User: The target is an archaeal Toprim protein: MSAKDNVEKIFKSLEYLKEKNRSIPIVVEGKNDIRALRRLSFEGEILQLHSRVTIEKFCRNISINHKEVILLLDWDSKGKRLTASLIRHLNSYEVKTDLDFWKLCFSMVSQMSNVESLPSVFYRLASGSGASPHT

The starting minibinder is: NGFEDYSEVTLLAARTLPPAELRREIERIESSRDRRRLLDFARRNVPDPDRAYRDFVAALEEILAAAE

Modelled complex:
Amino acid sequence: MSAKDNVEKIFKSLEYLKEKNRSIPIVVEGKNDIRALRRLSFEGEILQLHSRVTIEKFCRNISINHKEVILLLDWDSKGKRLTASLIRHLNSYEVKTDLDFWKLCFSMVSQMSNVESLPSVFYRLASGSGASPHT
Amino acid sequence: NGFEDYSEVTLLAARTLPPAELRREIERIESSRDRRRLLDFARRNVPDPDRAYRDFVAALEEILAAAE
Repeated sequence: MSAKDNVEKIFKSLEYLKEKNRSIPIVVEGKNDIRALRRLSFEGEILQLHSRVTIEKFCRNISINHKEVILLLDWDSKGKRLTASLIRHLNSYEVKTDLDFWKLCFSMVSQMSNVESLPSVFYRLASGSGASPHT
Repeated sequence: NGFEDYSEVTLLAARTLPPAELRREIERIESSRDRRRLLDFARRNVPDPDRAYRDFVAALEEILAAAE
């Protein structure tokens, strides 16, 4: 698959995810990640982790109102461990997890590290594909 | 499916762990409580949950062996 095809696939998946987020919440690590997603024009519910709440309690609280969430945490060692823990605990409360976008980013961007950086990563990808940034 | 996603992400994380920490994680995953929970999780998601669980643990052990 060519680099141009990868960029097109990522941006199509990004648009799909924005539409899904209108009804399905996205779980992120913190406030900077929320800010980054708002810069990418995500308009739906975004839930952040809290240091004073256990993962189990966080997931239980999600299960009260949600049957599905999108997981979009960082790709570093800590982020991967949090992601695995969330999948396991949310499954125990019968909440479906959508990891498709996370996996796509990880597989197609060689230096993917954190969600906070997504606006700059996607801007660079769009510029390399010939898309013109607006001034 | 959720069990495959859990397994994939856990294996990716395991490649970044020091051997002593990875060994402790494998011991936790193989404890009777966590084993039962993971088998129940696999049963909701895959047709052969016992094989899926064994393959997952074997993959973790391969990563540990390579790191030691």

How does it sit?

Reply: These structures and binding effects come from computation rather than measurement. The binder's first helix lays Tyr6, Val9 and Leu12 across a mostly helical patch including target Lys80, Ala84, Ile87, Trp102 and Phe106. Binder Asp5 and Glu8 form salt bridges with target Lys103, while Phe41 and Arg44, on the binder's third helix, meet target Asn91.

User: True or false: mutating the binder with Leu17Glu+Arg44Gln weakens binding.

Reply: True, predicted binding becomes far weaker. Originally, loop residue Leu17 rests against target Arg81 and Arg44 hydrogen-bonds to target Asn91. This candidate has no reliable placement, and neither mutation can be blamed alone.

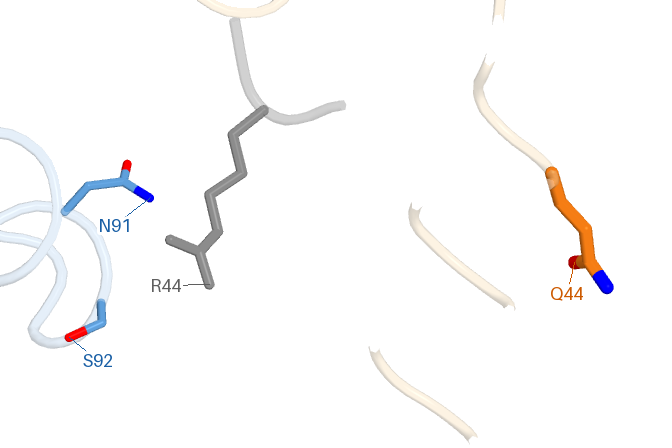
Arg44Gln, overlaid on the earlier pose near target Asn91 and Ser92, with the old side chain gray, the new orange and target residues blue. The close-ups each come from a single predicted structure, whose polar contacts are dashed; a bond that most other predictions lack is treated as absent in the text.

User: Does Asp5Thr+Leu38Phe weaken or strengthen binding?

Reply: It greatly weakens predicted binding. Asp5 touches target Leu99 besides pairing with Lys103, while third-helix Leu38 grazes target Arg88. No dependable pose emerges, possibly because threonine lacks aspartate's charge.

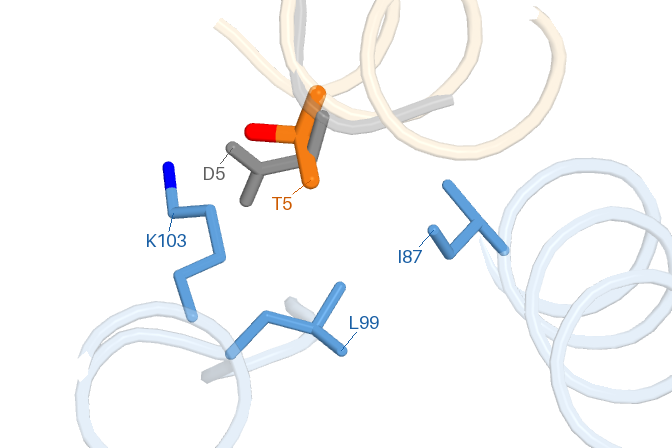
Asp5Thr beside target Ile87, Leu99 and Lys103.

User: Say whether Asp5Phe+Ala13Glu raises binding.

Reply: It doesn't; modelled binding falls sharply. The binder shifts, putting Phe5 against target Lys80, Trp102 and Phe106, while first-helix position 13 leaves target Lys80 to pair with Lys103. Binder Glu8 loses its salt bridge, and Tyr6 loses target Ile87 and Arg88.

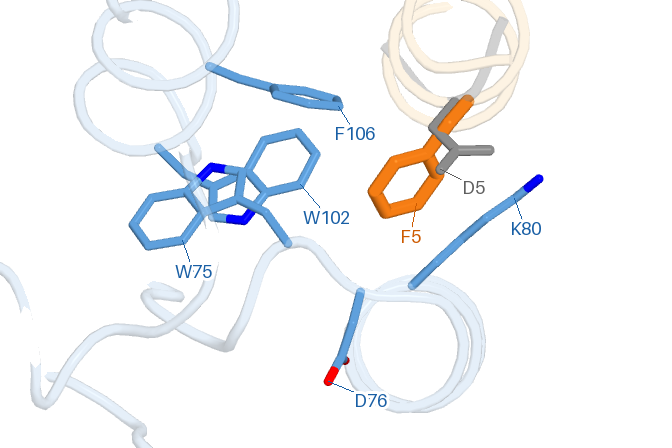
Asp5Phe, with the old binder overlaid on the new pose, near target Trp75, Asp76, Lys80, Trp102 and Phe106.

User: If the best design so far acquires Leu12Ile+Arg44Asp, which way would binding move?

Reply: Steeply downward, the predictions say. Ile12 keeps target Lys80 and Phe106 but loses Trp102, and Asp44 gives up the hydrogen bond to target Asn91. Both replacements may lack the necessary reach.

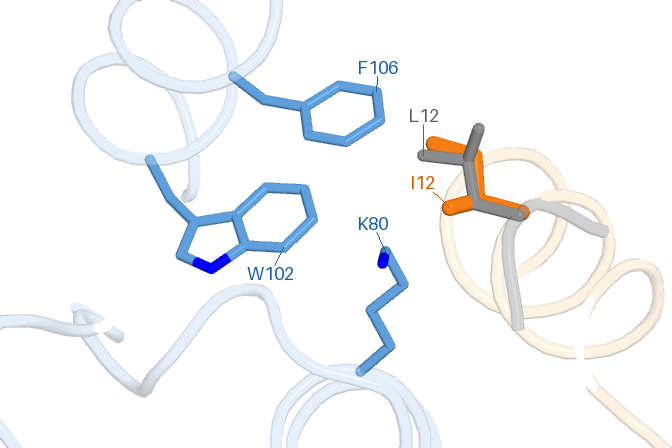
Leu12Ile with target Lys80, Trp102 and Phe106.

User: Does Val9Leu+Phe41Leu represent an improvement?

Reply: No, a large predicted regression. Leu9 adds target Leu99 to valine's contacts, but Leu41 loses target Ile87. Binder Tyr6 also loses that residue, and the Glu8 salt bridge breaks, suggesting that the altered side-chain sizes disturb the fit.

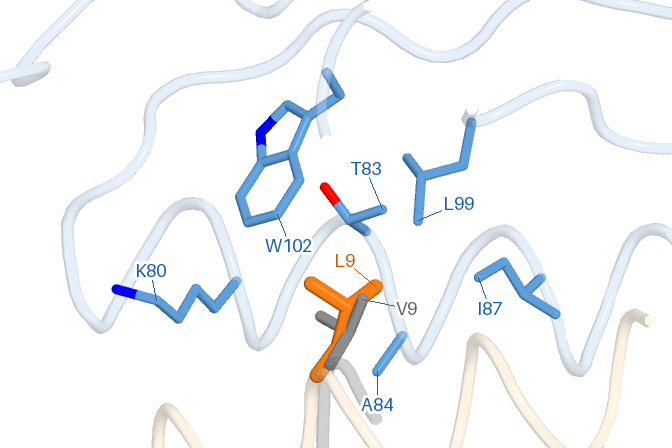
Val9Leu among target Lys80, Thr83, Ala84, Ile87, Leu99 and Trp102.

User: Is it true that Phe41Tyr would leave binding unaffected?

Reply: No, binding is expected to drop sharply. The ring trades target Ile87 for Arg88, binder Arg44 loses its hydrogen bond, and Leu17 leaves target Arg81. The added hydroxyl may be hard to accommodate in the original arrangement.

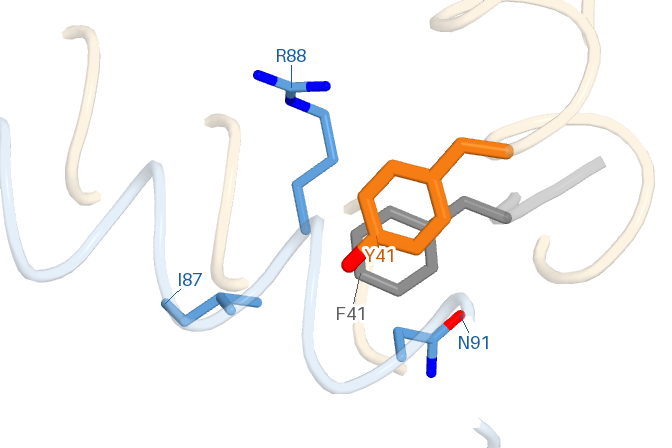
Phe41Tyr beside target Ile87, Arg88 and Asn91.

User: True or false: Glu21Trp+Phe41Ser makes a weaker binder.

Reply: True, far weaker by prediction. The mutations remove the second-helix charge that pairs with target Arg81 and the ring that covers target Ile87 and Asn91. Either loss could matter, and the new pose is uncertain.

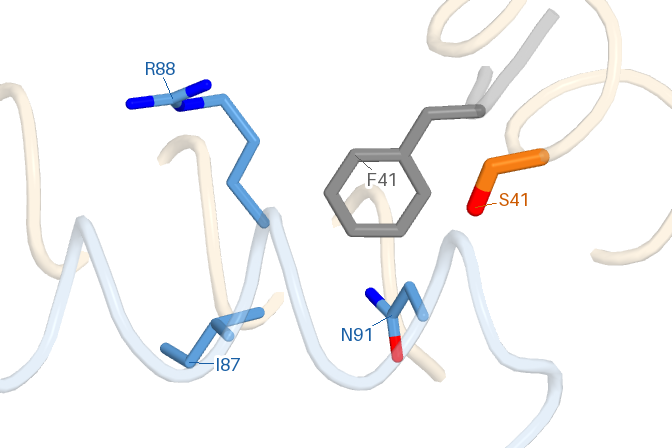
Phe41Ser near target Ile87, Arg88 and Asn91.

User: Does Asp5His weaken or strengthen binding?

Reply: It severely weakens computed binding, leaving no trustworthy pose. As a lone mutation, it shows that Asp5 matters, probably because histidine cannot offer target Lys103 a negative charge.

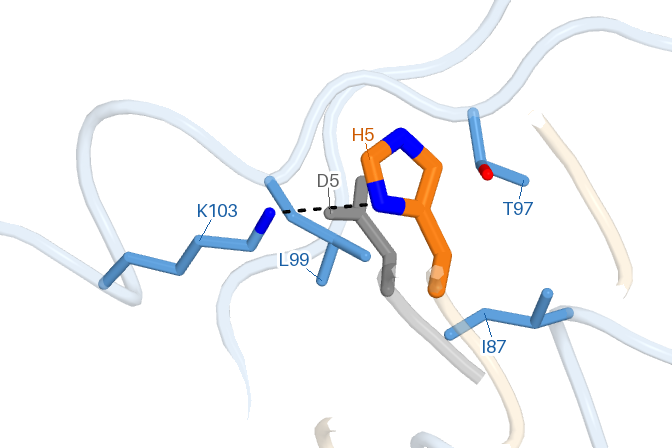
Asp5His with target Ile87, Thr97, Leu99 and Lys103.

User: Say whether Tyr6Met+Phe41Tyr raises binding.

Reply: It doesn't; predicted binding is much lower. Met6 retains target Ile87 and Arg88 but loses Ala84. Tyr41 hydrogen-bonds to target Asn91 while binder Arg44 stops doing so, so the new bond merely replaces an old one.

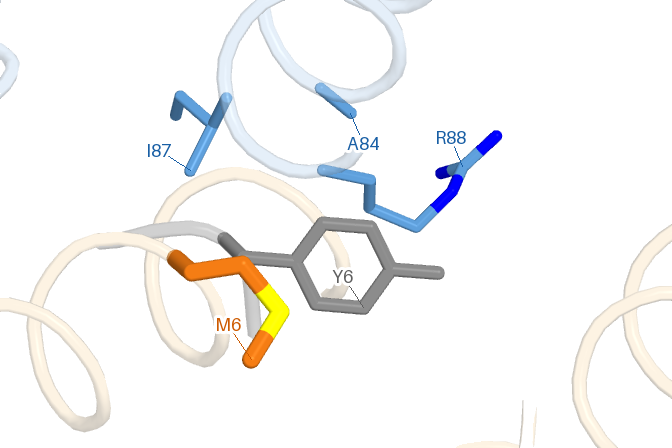
Tyr6Met beside target Ala84, Ile87 and Arg88.

User: Suppose the best design so far gains Arg44Tyr. Where would binding go?

Reply: Downward, according to the prediction. Tyr44 makes no lasting contact, and binder Tyr6 and Phe41 both lose target Ile87. A rigid ring seems a poor substitute for flexible arginine in reaching target Asn91.

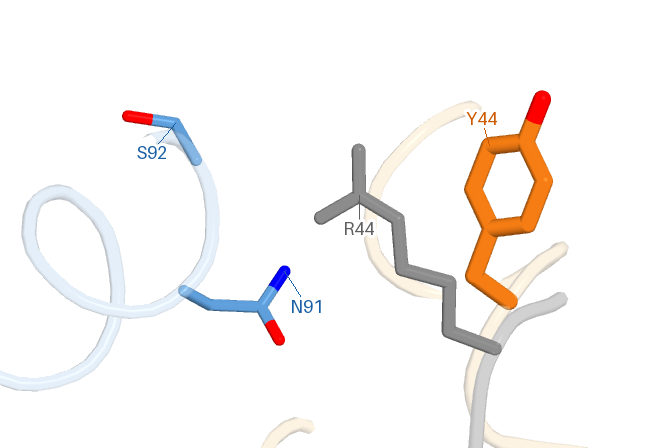
Arg44Tyr near target Asn91 and Ser92.

User: Is Asp5Gln+Leu17Phe an improvement?

Reply: No, a major computed regression. Glutamine removes the charge facing target Lys103, and phenylalanine adds bulk where leucine meets target Arg81. This candidate cannot be placed reliably, and the starting sequence remains the best design so far.

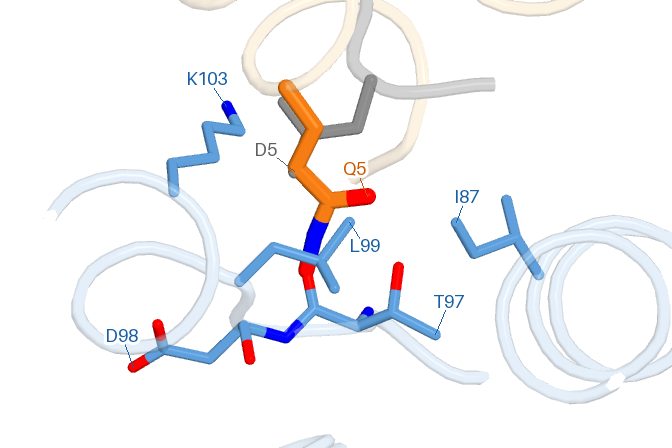
Asp5Gln with target Ile87, Thr97, Asp98, Leu99 and Lys103.

User: Would Gly2Pro leave binding unaffected?

Reply: No, predicted binding rises, making this the best design so far. Gly2 only brushes target Ile87, whereas Pro2 sits against target Asn91, which also gains a hydrogen bond from binder Asn45. Binder Arg28 no longer lies near the similarly charged target Arg88, though Tyr6 and Phe41 lose target Ile87. Proline may steady the start of the first helix.

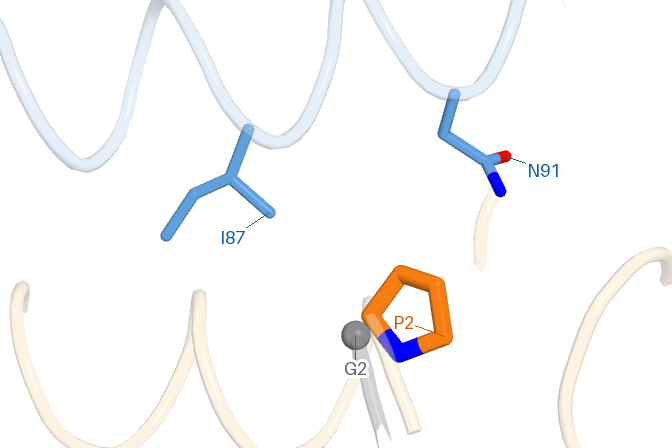
Gly2Pro beside target Ile87 and Asn91.

User: True or false: adding Asp5Tyr+Val9Glu to the Pro2 design weakens binding.

Reply: True, modelled binding is far weaker, with no convincing pose. Tyr5 cannot form the salt bridge to target Lys103, and Glu9 puts a charge where valine nestles against target Lys80, Thr83 and Ala84. Both are plausible costs.

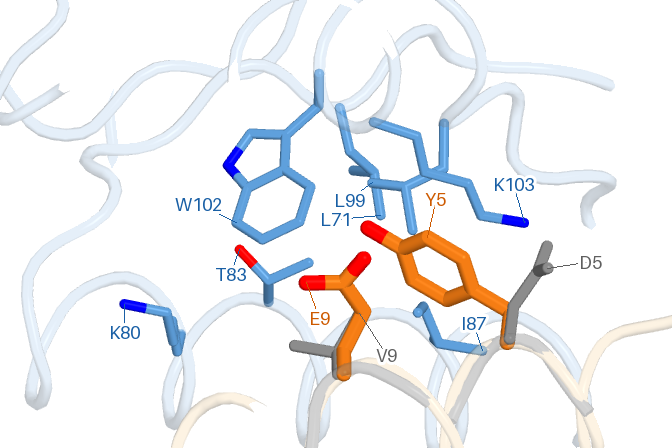
Asp5Tyr+Val9Glu, overlaid on the earlier pose, with target residues including Lys80, Thr83, Leu99, Trp102 and Lys103.

User: Does Arg33Glu weaken or strengthen binding?

Reply: Neither; predicted binding is steady. Neither side chain at this third-helix position makes lasting target contact, which may be why charge reversal is tolerated. The mutation is not kept.

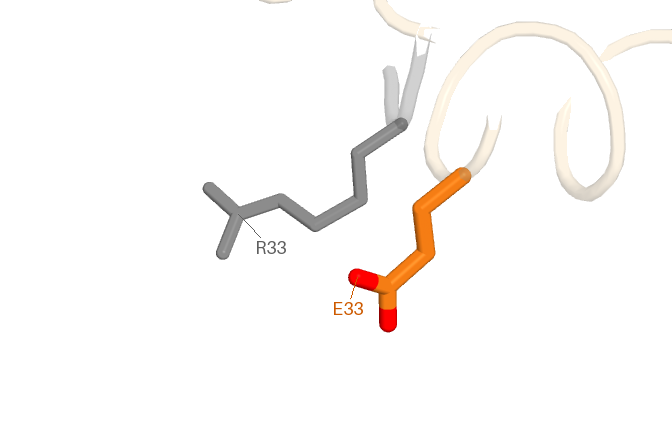
Arg33Glu, with no target residue close enough to draw.

User: Say whether Pro2Ser+Tyr6Met raises binding.

Reply: It doesn't; computed binding drops greatly. Proline's packing against target Asn91 gives way to glancing contacts, although Met6 keeps target Ala84 and Arg88 and adds Ile87. Lost rigidity or lost aromatic surface could be responsible.

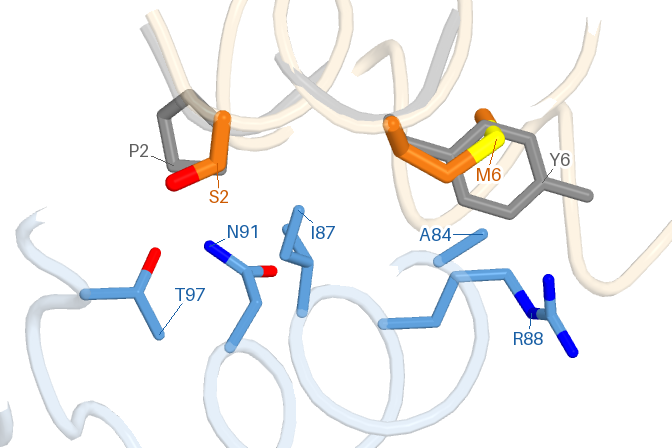
Pro2Ser+Tyr6Met among target Ala84, Ile87, Arg88, Asn91 and Thr97.

User: If the best design so far acquires Ala13Tyr+Arg37Phe, which way would binding move?

Reply: Upward, by prediction, so both mutations join Pro2 in the best design so far. Ala13 touches only target Lys80, while Tyr13 also reaches target Ser77 and Arg81. On the third helix, Phe37 lies against target Arg88 and Ser92, replacing an arginine that skims Arg88. Binder Tyr6 regains target Ile87, though Pro2 leaves target Asn91. Broader packing and less charge repulsion may both help, but neither mutation earns the credit alone.

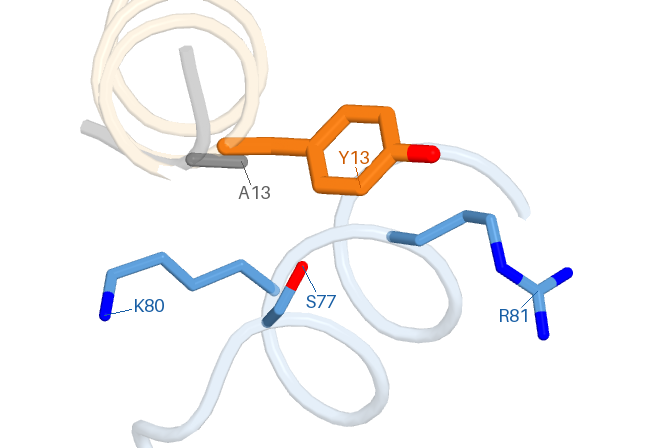
Ala13Tyr with target Ser77, Lys80 and Arg81.

User: Does Thr10Ser+Ile29Thr improve on that design?

Reply: No, it is a large predicted regression, without a settled pose. First-helix Thr10 only grazes target Ala84, and second-helix Ile29 has no lasting target contact. The contacts don't explain this, though smaller side chains might loosen the binder's own fold.

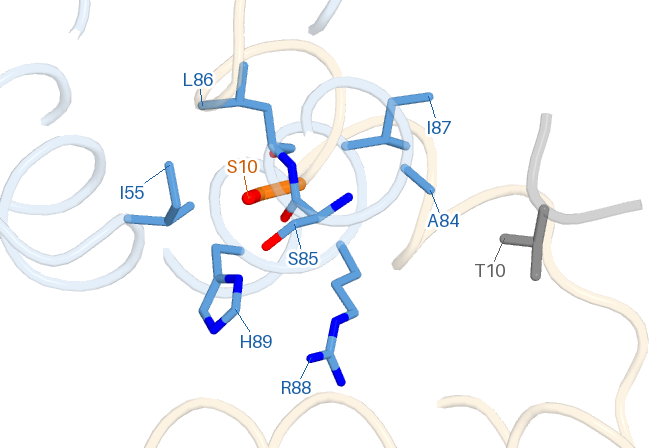
Thr10Ser, overlaid on the earlier pose, near target residues including Ala84, Ile87 and Arg88.

User: Is it true that Ser32Ala would leave binding unaffected?

Reply: No, predicted binding falls steeply and the placement becomes uncertain. Ser32, on the third helix, has no regular partner on the target, so contacts offer no explanation.

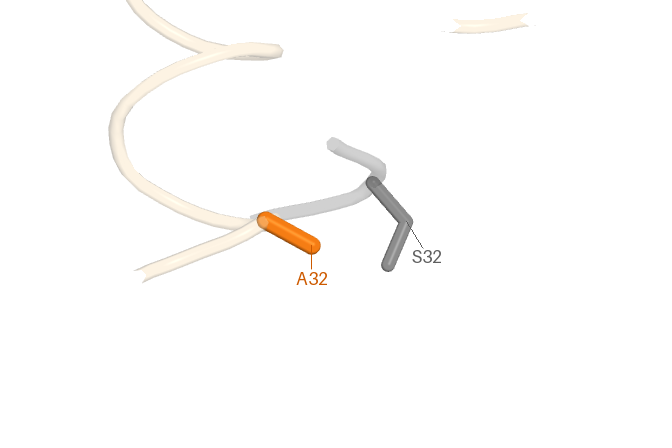
Ser32Ala, overlaid on the earlier pose, with no target residue near enough to show.

User: True or false: Glu61Arg makes a weaker binder.

Reply: False; modelled binding barely shifts. This fourth-helix position has no persistent target contact with either charge, and the mutation is not carried forward.

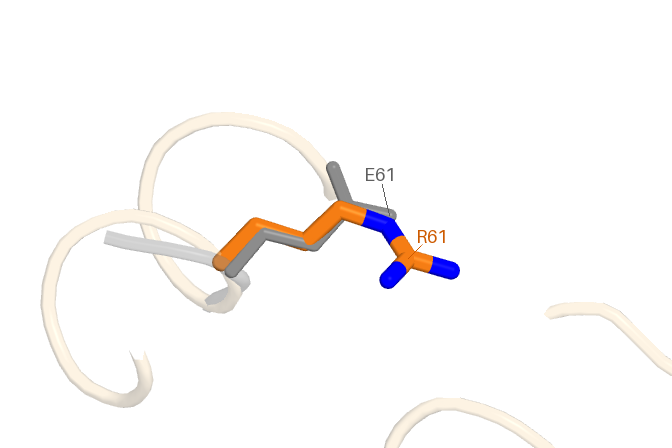
Glu61Arg, with no target residue within drawing range.

User: Which design comes out best overall?

Reply: The one carrying Gly2Pro+Ala13Tyr+Arg37Phe, which is predicted to bind far better than the start and has a confidently modelled interface.

Its sequence is: NPFEDYSEVTLLYARTLPPAELRREIERIESSRDRRFLLDFARRNVPDPDRAYRDFVAALEEILAAAE

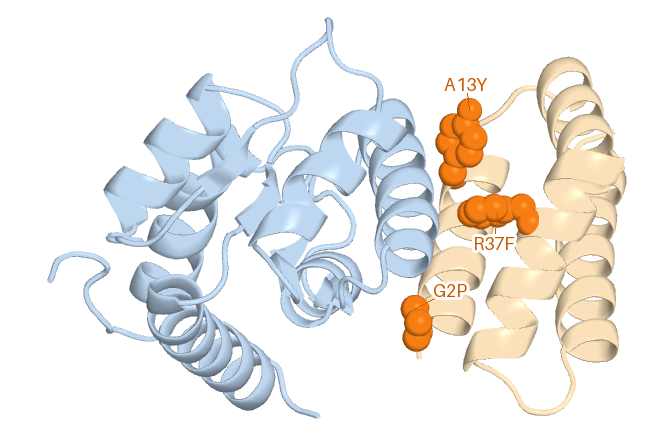
The final complex, with the target pale blue, the binder pale orange and side chains that differ from the start as orange spheres.

User: What does this target want from a binder?

Reply: The predictions favor a first helix combining acidic and hydrophobic side chains. Binder Asp5 and Glu8 pair with target Lys103, while compact Val9 and longer Leu12 cover the patch around target Lys80 and Trp102. Aromatic rings at binder positions 6, 13, 37 and 41 lie along the target surface from Ser77 to Ser92, and binder Arg44 hydrogen-bonds to target Asn91. Proline is favored at binder position 2, although its packing against the target does not persist.

The predictions argue against removing the charge at binder position 5, adding a hydroxyl to binder Phe41 or replacing binder Arg44. Changes at binder positions 6, 9 and 12 also fare badly, though each comes paired with another mutation. Away from the interface, binder positions 33 and 61 tolerate charge reversal, but Ser32Ala warns against assuming that a residue without target contacts is free to change.